# Nanobody design against a peptidase inhibitor family I36 protein

The target is a peptidase inhibitor family I36 protein from *Micromonospora endophytica*.

Target sequence: MTAAAGVQAAPASDFAAQAKAAGLSTTDAKALQKRVDKALAETGGTQIAANKIDLKGATLTLVVPGEKHVRNLSRSGTAQLPLYYCNLYYFCAYTNPGQTGDMLALYFCNRIYNLPSYFSTGGSWVNNQTKGTQARLYYVAGGSVLTRPALSSEGNWNWVPYSSIRACT

Starting nanobody, numbered sequentially along the chain: QVQLQESGGGLVQAGGSLRLSCAASGSIDSSNRAGWYRQAPGKQREFVAISYDDTTYYAGSVKGRFTISRDNAKNTVYLQMNSLEPEDTAVYYCNVRIGFTYYWGQGTQVTVSA

Structure prediction before any mutation:
């Protein structure tokens, strides 16, 4: 994992090597994996990169320690992208204001995705879906509310009342 | 499957204090989001407080007066309610998330008289 050039991705230990190849210290790579493990246990997803979990129609991407925006760590030999934004046709929920922090990106329509428990106060979202599309946010206490229609965003959003999101119908 | 039982509600004068308890029938720990919600007559159930790992968060109307805590060895979640106001009158429900499922207690009545 401390080899010269070239880094190979593989099982859990190889995600640590991937993280180090992307510039993370051993300490930061371990901290990142600990966060990923906790998210896997909660969501039941599949880890597909050092900082990314597949949820079948959605992904959860975790920010690298010390960084504000998520980035792609899975590419071999490719420069890391500077900022990871919400892809066209997606609904993206963030843990921190201004589209910073961990990102839950939803791209399947007509499915309900649970928010990880750590999505708390001070989050944000981007509705980058087809113009006019509204996401539905379900309350823990029952009921739901629609977001403003795409294209729209909220730079400071309190996730605490919500349990789950349906990107579209 | 987990069952939750709230206790500690009652009648109290404004300015007083109550401590609510929520006992879980199964094991819970800090990784299981726990919270308190309340429902006043004719209103929707609303968020009061949550605890998850090192994080607590409170509804604005109770911040500084209410404190959520937990004793994982006893599988119990607490809500310490100080400086109670008549507007705090409601049925209080505890809630614990295990996996993707939110489990609810039956509720305990809190009545705050002027």
């Amino acid at each position: 994992m401390t080899a010269a050039a070239g880094v190979q991705a593989a099982p859990a230990s190889d995600f640590a090597a991937q993280a180090k190849a992307a510039g993370l210290s051993t300490t930061d790579a371990k901290a990142l994996q600990k966060r990923v493990d906790k998210a896997l246990a909660e969501t039941g997803g599949t880890q597909i990169a050092a900082n990314k979990i597949d949820l079948k129609g959605a992904t959860l991407t975790l920010v690298v320690p010390g960084e504000k925006h998520v980035r792609n760590l899975s590419r071999s030999g490719t420069a890391q992208l500077p900022l990871y934004y919400c892809n066209l046709y997606y609904f993206c929920a963030y843990t921190n204001p201004g589209q910073t922090g961990d990102m839950l990106a939803l791209y399947f329509c007509n499915r309900i995705y649970n928010l990880p428990s750590y999505f708390s106060t001070g989050g944000s979202w981007v509705n980058n879906q087809t113009k006019g599309t509204q996401a539905r946010l379900y309350y823990v206490a029952g009921g739901s509310v629609l977001t403003r229609p795409a294209l729209s965003s909220e730079g400071n959003w309190n996730w605490v009342p919500y349990s789950s999101i349906r990107a579209c119908t | 499957q987990v069952q939750l039982q709230e206790s500690g509600g009652g009648l109290v004068q404004a300015g007083g204090s109550l401590r609510l308890s929520c006992a879980a029938s199964g094991s819970i720990d800090s990784s299981n989001r726990a919270g308190w919600y309340r429902q006043a007559p004719g209103k929707q159930r609303e968020f009061v407080a949550i605890s998850y790992d090192d994080t607590t968060y409170y509804a604005g109307s109770v911040k500084g007066r209410f404190t959520i805590s937990r004793d994982n060895a006893k599988n119990t979640v607490y809500l310490q309610m100080n400086s109670l106001e008549p507007e705090d009158t409601a049925v209080y429900y505890c809630n614990v998330r295990i996996g993707f499922t939110y489990y609810w207690g039956q509720g305990t009545q809190v009545t705050v008289s002027a």

All structures and binding outcomes here are computed predictions, not assay results.

## 1. N32→A

The first mutant changes the nanobody's N32, a CDR1 residue with no persistent target contact. It ranks worse than the starting design, which remains the reference. A32 makes no lasting contact either, so the interface does not explain the loss. The asparagine may help shape its own loop.

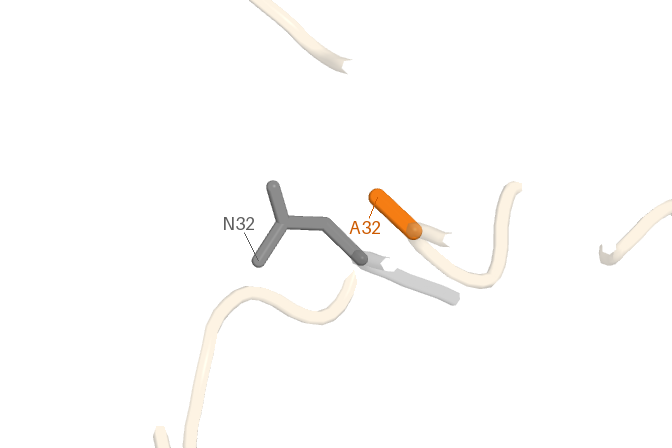
N32→A, with no target residue near enough to draw; close-ups show the old side chain in gray, the new one in orange and target residues in blue. These views use one predicted model apiece and draw its polar contacts as dashes; the text follows the consensus of the predictions, so the two can differ.

## 2. Y57→F

In CDR2, Y57 rests against the target's T121 and V160. Removing its hydroxyl leaves predicted affinity about the same, and the reference keeps tyrosine. F57 still meets V160 and touches S120 instead of T121, suggesting that the hydroxyl contributes little.

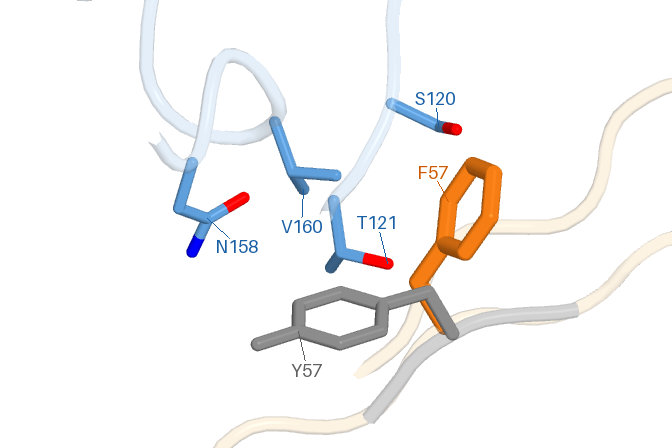
Y57→F beside target S120, T121, N158 and V160.

## 3. Y102→V

Y102 in CDR3 lies against target V140 and S163. With valine here, predicted binding is much weaker, and the mutation is dropped. The mutant cannot be placed reliably on the target. A short, branched side chain probably cannot cover the surface that the aromatic ring spans.

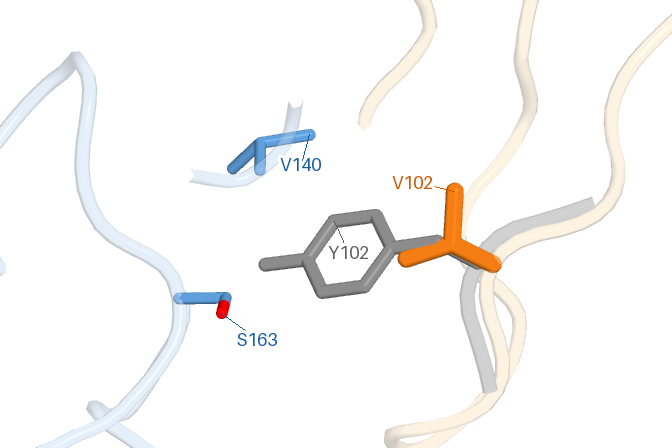
Y102→V with target V140 and S163.

## 4. R33→G

R33 in CDR1 contacts target S117 and hydrogen-bonds to the backbone of V160. The glycine mutant ranks far worse and is set aside. No dependable binding position emerges. Losing the side chain likely removes a link between two target loops, and glycine may also loosen CDR1.

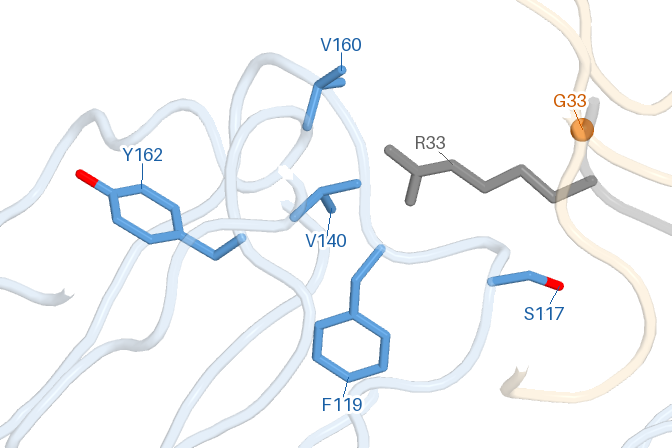
R33→G among target S117, F119, V140, V160 and Y162.

## 5. T55→W

This mutation puts a large ring at T55, a CDR2 position without regular target contact. The ranking is essentially unchanged, so threonine stays. W55 reaches target S120, but resting against a small polar residue seems to add little.

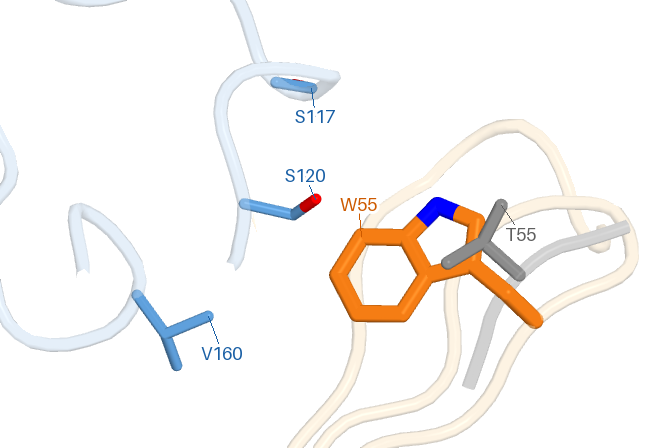
T55→W near target S117, S120 and V160.

## 6. D53→E and T56→G

Two CDR2 residues change together: D53 forms a salt bridge with K38 on a target helix, while T56 has no sustained contact. Predicted affinity is higher, and the double mutant becomes the reference.

E53 keeps the salt bridge, and G56 stays clear of the target. Elsewhere, the nanobody's R33 gains hydrogen bonds to the backbone of target S117 and F119. Glutamate's longer reach or glycine's flexibility may let the nanobody settle more closely, but neither mutation is tested alone.

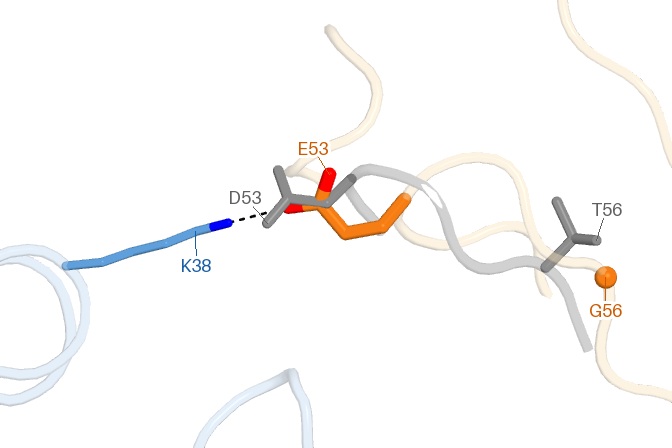
D53→E and T56→G with target K38.

## 7. I50→M

In the new reference, I50 of CDR2 only grazes target V160. The methionine mutant is expected to be a stronger binder and takes over as the reference. M50 makes fuller contact with V160, probably because its longer, flexible side chain closes a gap beside this hydrophobic residue.

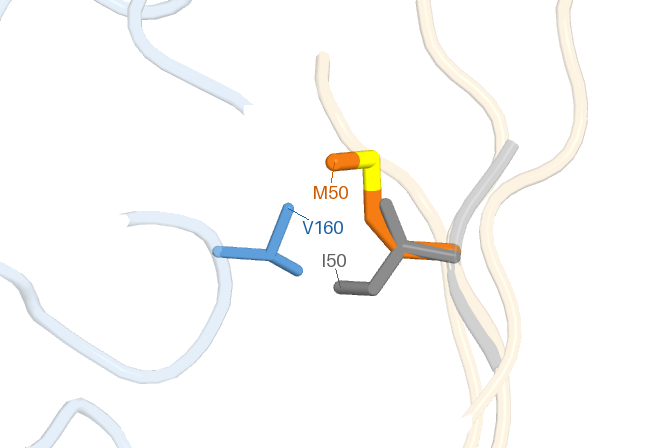
I50→M next to target V160.

## 8. E53→Y and Y102→L

This mutant replaces both E53, the salt-bridge partner of target K38, and Y102, which covers target V140 and S163. It ranks far worse, and neither mutation is kept.

The nanobody shifts on the target, Y53 finds no stable partner, and L102 merely brushes V140. Either loss could matter. The earlier valine result is consistent with a need for the ring at 102, but this pair cannot apportion the effect.

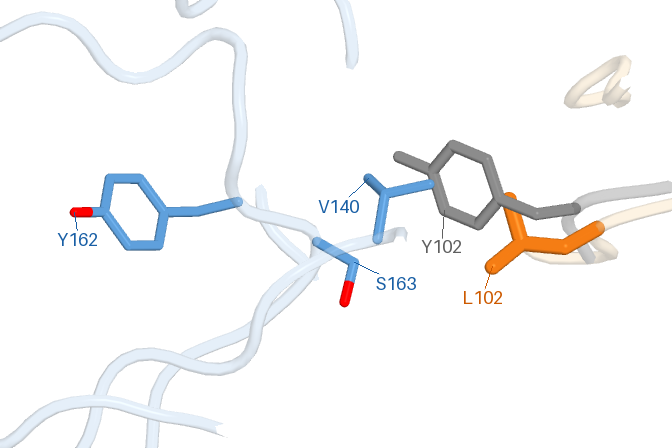
Y102→L with target V140, Y162 and S163.

## 9. Y57→T

The nanobody's Y57 now touches target S120, T121 and V160. Shrinking it to threonine leaves predicted binding much as it was, and the reference is unchanged.

T57 retains only V160. However, the nanobody's M50 and Y52 both reach target S120, and Y52 gains a hydrogen bond to S117. These neighbors may compensate for the missing ring. With phenylalanine also neutral, position 57 looks tolerant.

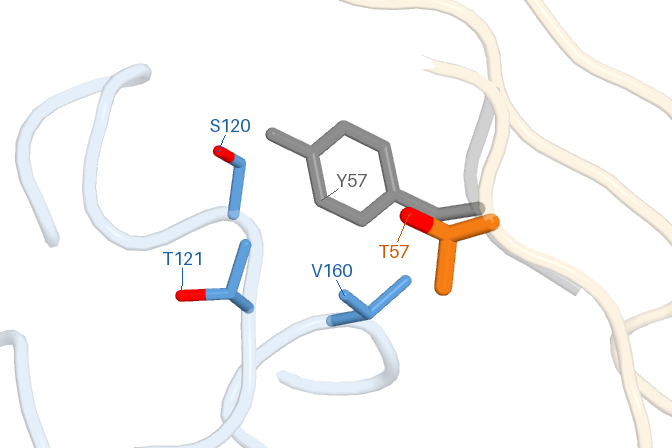
Y57→T beside target S120, T121 and V160.

## 10. N32→A

The CDR1 mutation is now made in the reference carrying M50, E53 and G56, where N32 still has no persistent target contact. Predicted affinity is much lower, so asparagine stays. Alanine gains no contact, leaving the loss unexplained at the interface. An indirect effect on the neighboring R33 is one possibility.

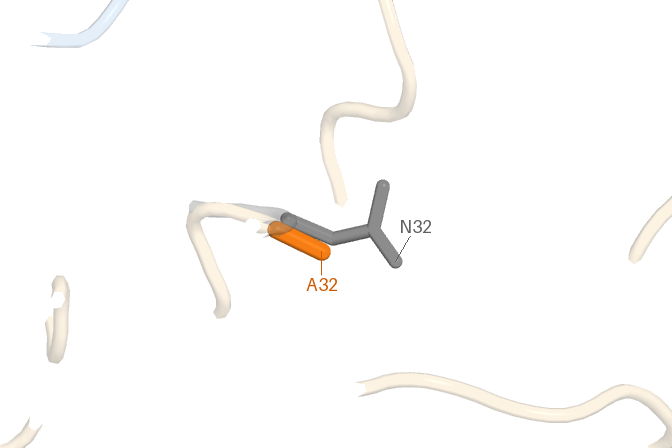
N32→A, with no target residue within drawing range.

## 11. R97→N

R97 in CDR3 forms a salt bridge with target E42, hydrogen-bonds to the backbone of L115 and touches S117. The asparagine mutant is expected to be a much weaker binder and is discarded. Its placement on the target is uncertain. Asparagine can form hydrogen bonds, but it lacks the charge and probably the reach to join the helix and loop as arginine does.

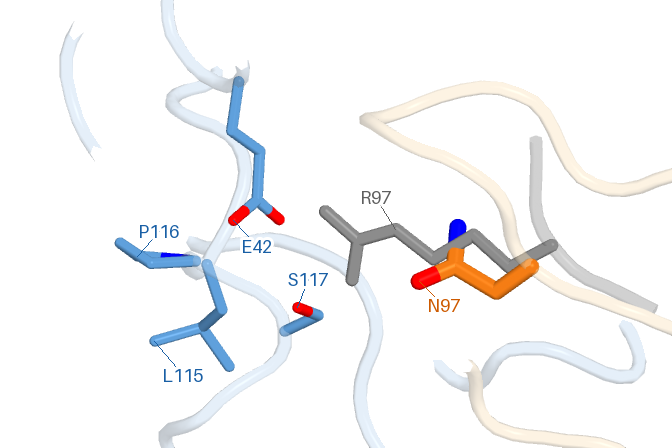
R97→N near target E42, L115, P116 and S117.

## 12. F100→E

F100 in CDR3 sits against target E42, T43 and N114. With glutamate in its place, predicted binding is stronger, and this mutant becomes the reference.

E100 loses T43, stays against E42 and N114, and adds a hydrogen bond to N114. This polar patch may suit a hydrogen-bonding partner better than a hydrophobic ring. A negative charge beside target E42 would ordinarily be unfavorable, but the nanobody's R97 may offset it.

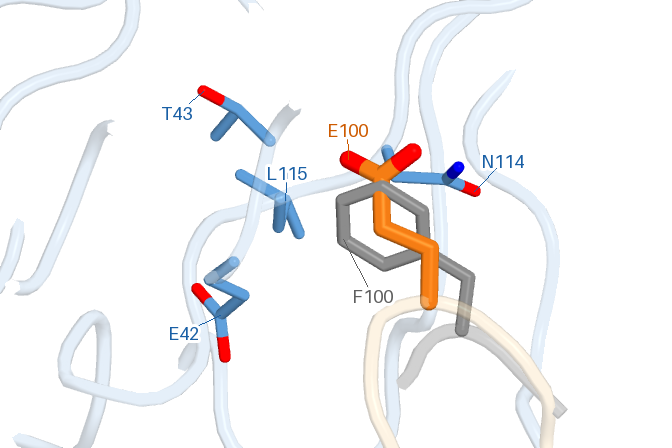
F100→E with target E42, T43, N114 and L115.

## 13. Y52→S

Y52 in CDR2 leans on target S117 and Y118. The serine mutant ranks far worse and is not carried forward.

S52 loses Y118 and scarcely reaches S117. The nanobody's Y57 gains a hydrogen bond to target S120, and R97 gains contact with S117, but these apparently cannot compensate. The ring's broad contact with the loop seems to matter more than simply having a hydroxyl.

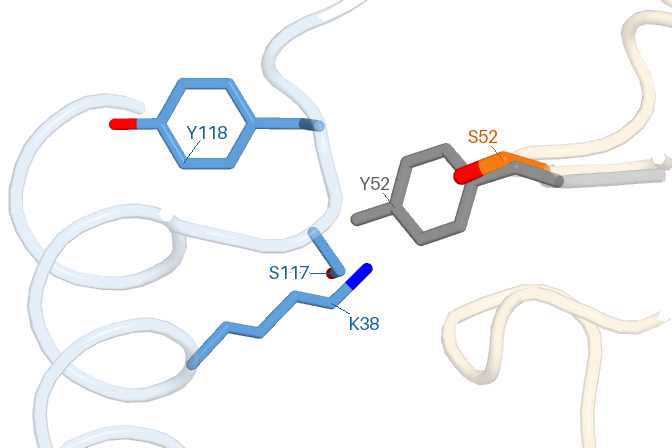
Y52→S near target K38, S117 and Y118.

## 14. R97→D

Here aspartate replaces the nanobody's R97, which pairs with target E42 and hydrogen-bonds to the L115 backbone. Predicted affinity is far lower, and arginine is retained. No reliable arrangement of the complex is found. Aspartate may repel E42, but neutral asparagine also fares badly, so losing the long, positive side chain is the likely common cause.

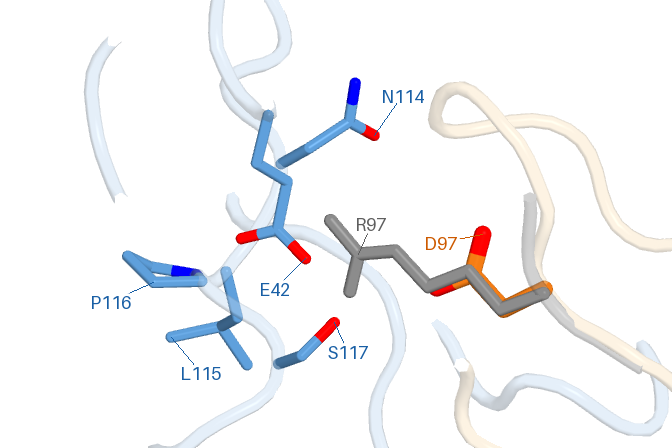
R97→D laid onto the earlier design's pose, with target E42, N114, L115, P116 and S117.

## 15. N32→A

With E100 now in the reference, alanine again replaces N32, which still lacks a regular target partner. Predicted binding is weaker, and the reference stands. A32 likewise makes no lasting contact. The loss across different backgrounds suggests a structural role for asparagine, although the contacts do not show one.

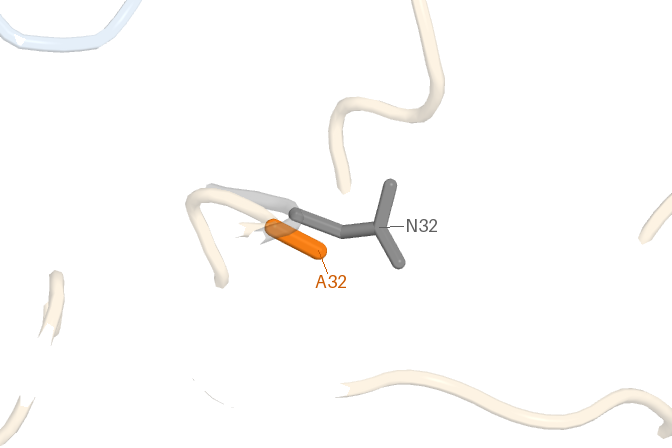
N32→A, with no target residue close enough to show.

## The resulting design

The best design is the reference from mutant 12, carrying I50→M, D53→E, T56→G and F100→E. It ranks far better than the start, and its interface is predicted with confidence.

Final nanobody: QVQLQESGGGLVQAGGSLRLSCAASGSIDSSNRAGWYRQAPGKQREFVAMSYEDTGYYAGSVKGRFTISRDNAKNTVYLQMNSLEPEDTAVYYCNVRIGETYYWGQGTQVTVSA

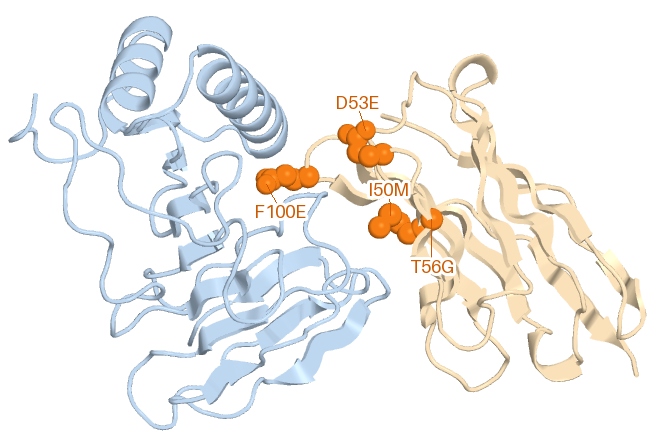
The final complex, with the target in pale blue, the nanobody in pale orange and the side chains that differ from the start as orange spheres.

## What the predictions favor

The predictions favor long, positive side chains at nanobody positions 33 and 97. R33 hydrogen-bonds to the backbone of target S117, F119 and V160, while R97 links E42 to the L115 backbone. Aromatic rings are favored at 52, against target S117 and Y118, and at 102, against V140 and S163.

Methionine at nanobody position 50 suits target V160, and glutamate at 100 suits N114. An acidic residue at 53 pairs with target K38, though the benefit of E53 is seen only together with G56. In the framework, F47 meets target V160, Y37 and W104 cover V140 and A141, and R45 touches A141, but none of these nanobody positions is varied.

Nanobody positions 55 and 57 tolerate the substitutions tried, without gain. The predictions argue against shortening R33 or R97, replacing Y52 or Y102 with small side chains, and changing N32 to alanine, even though N32 has no persistent contact with the target.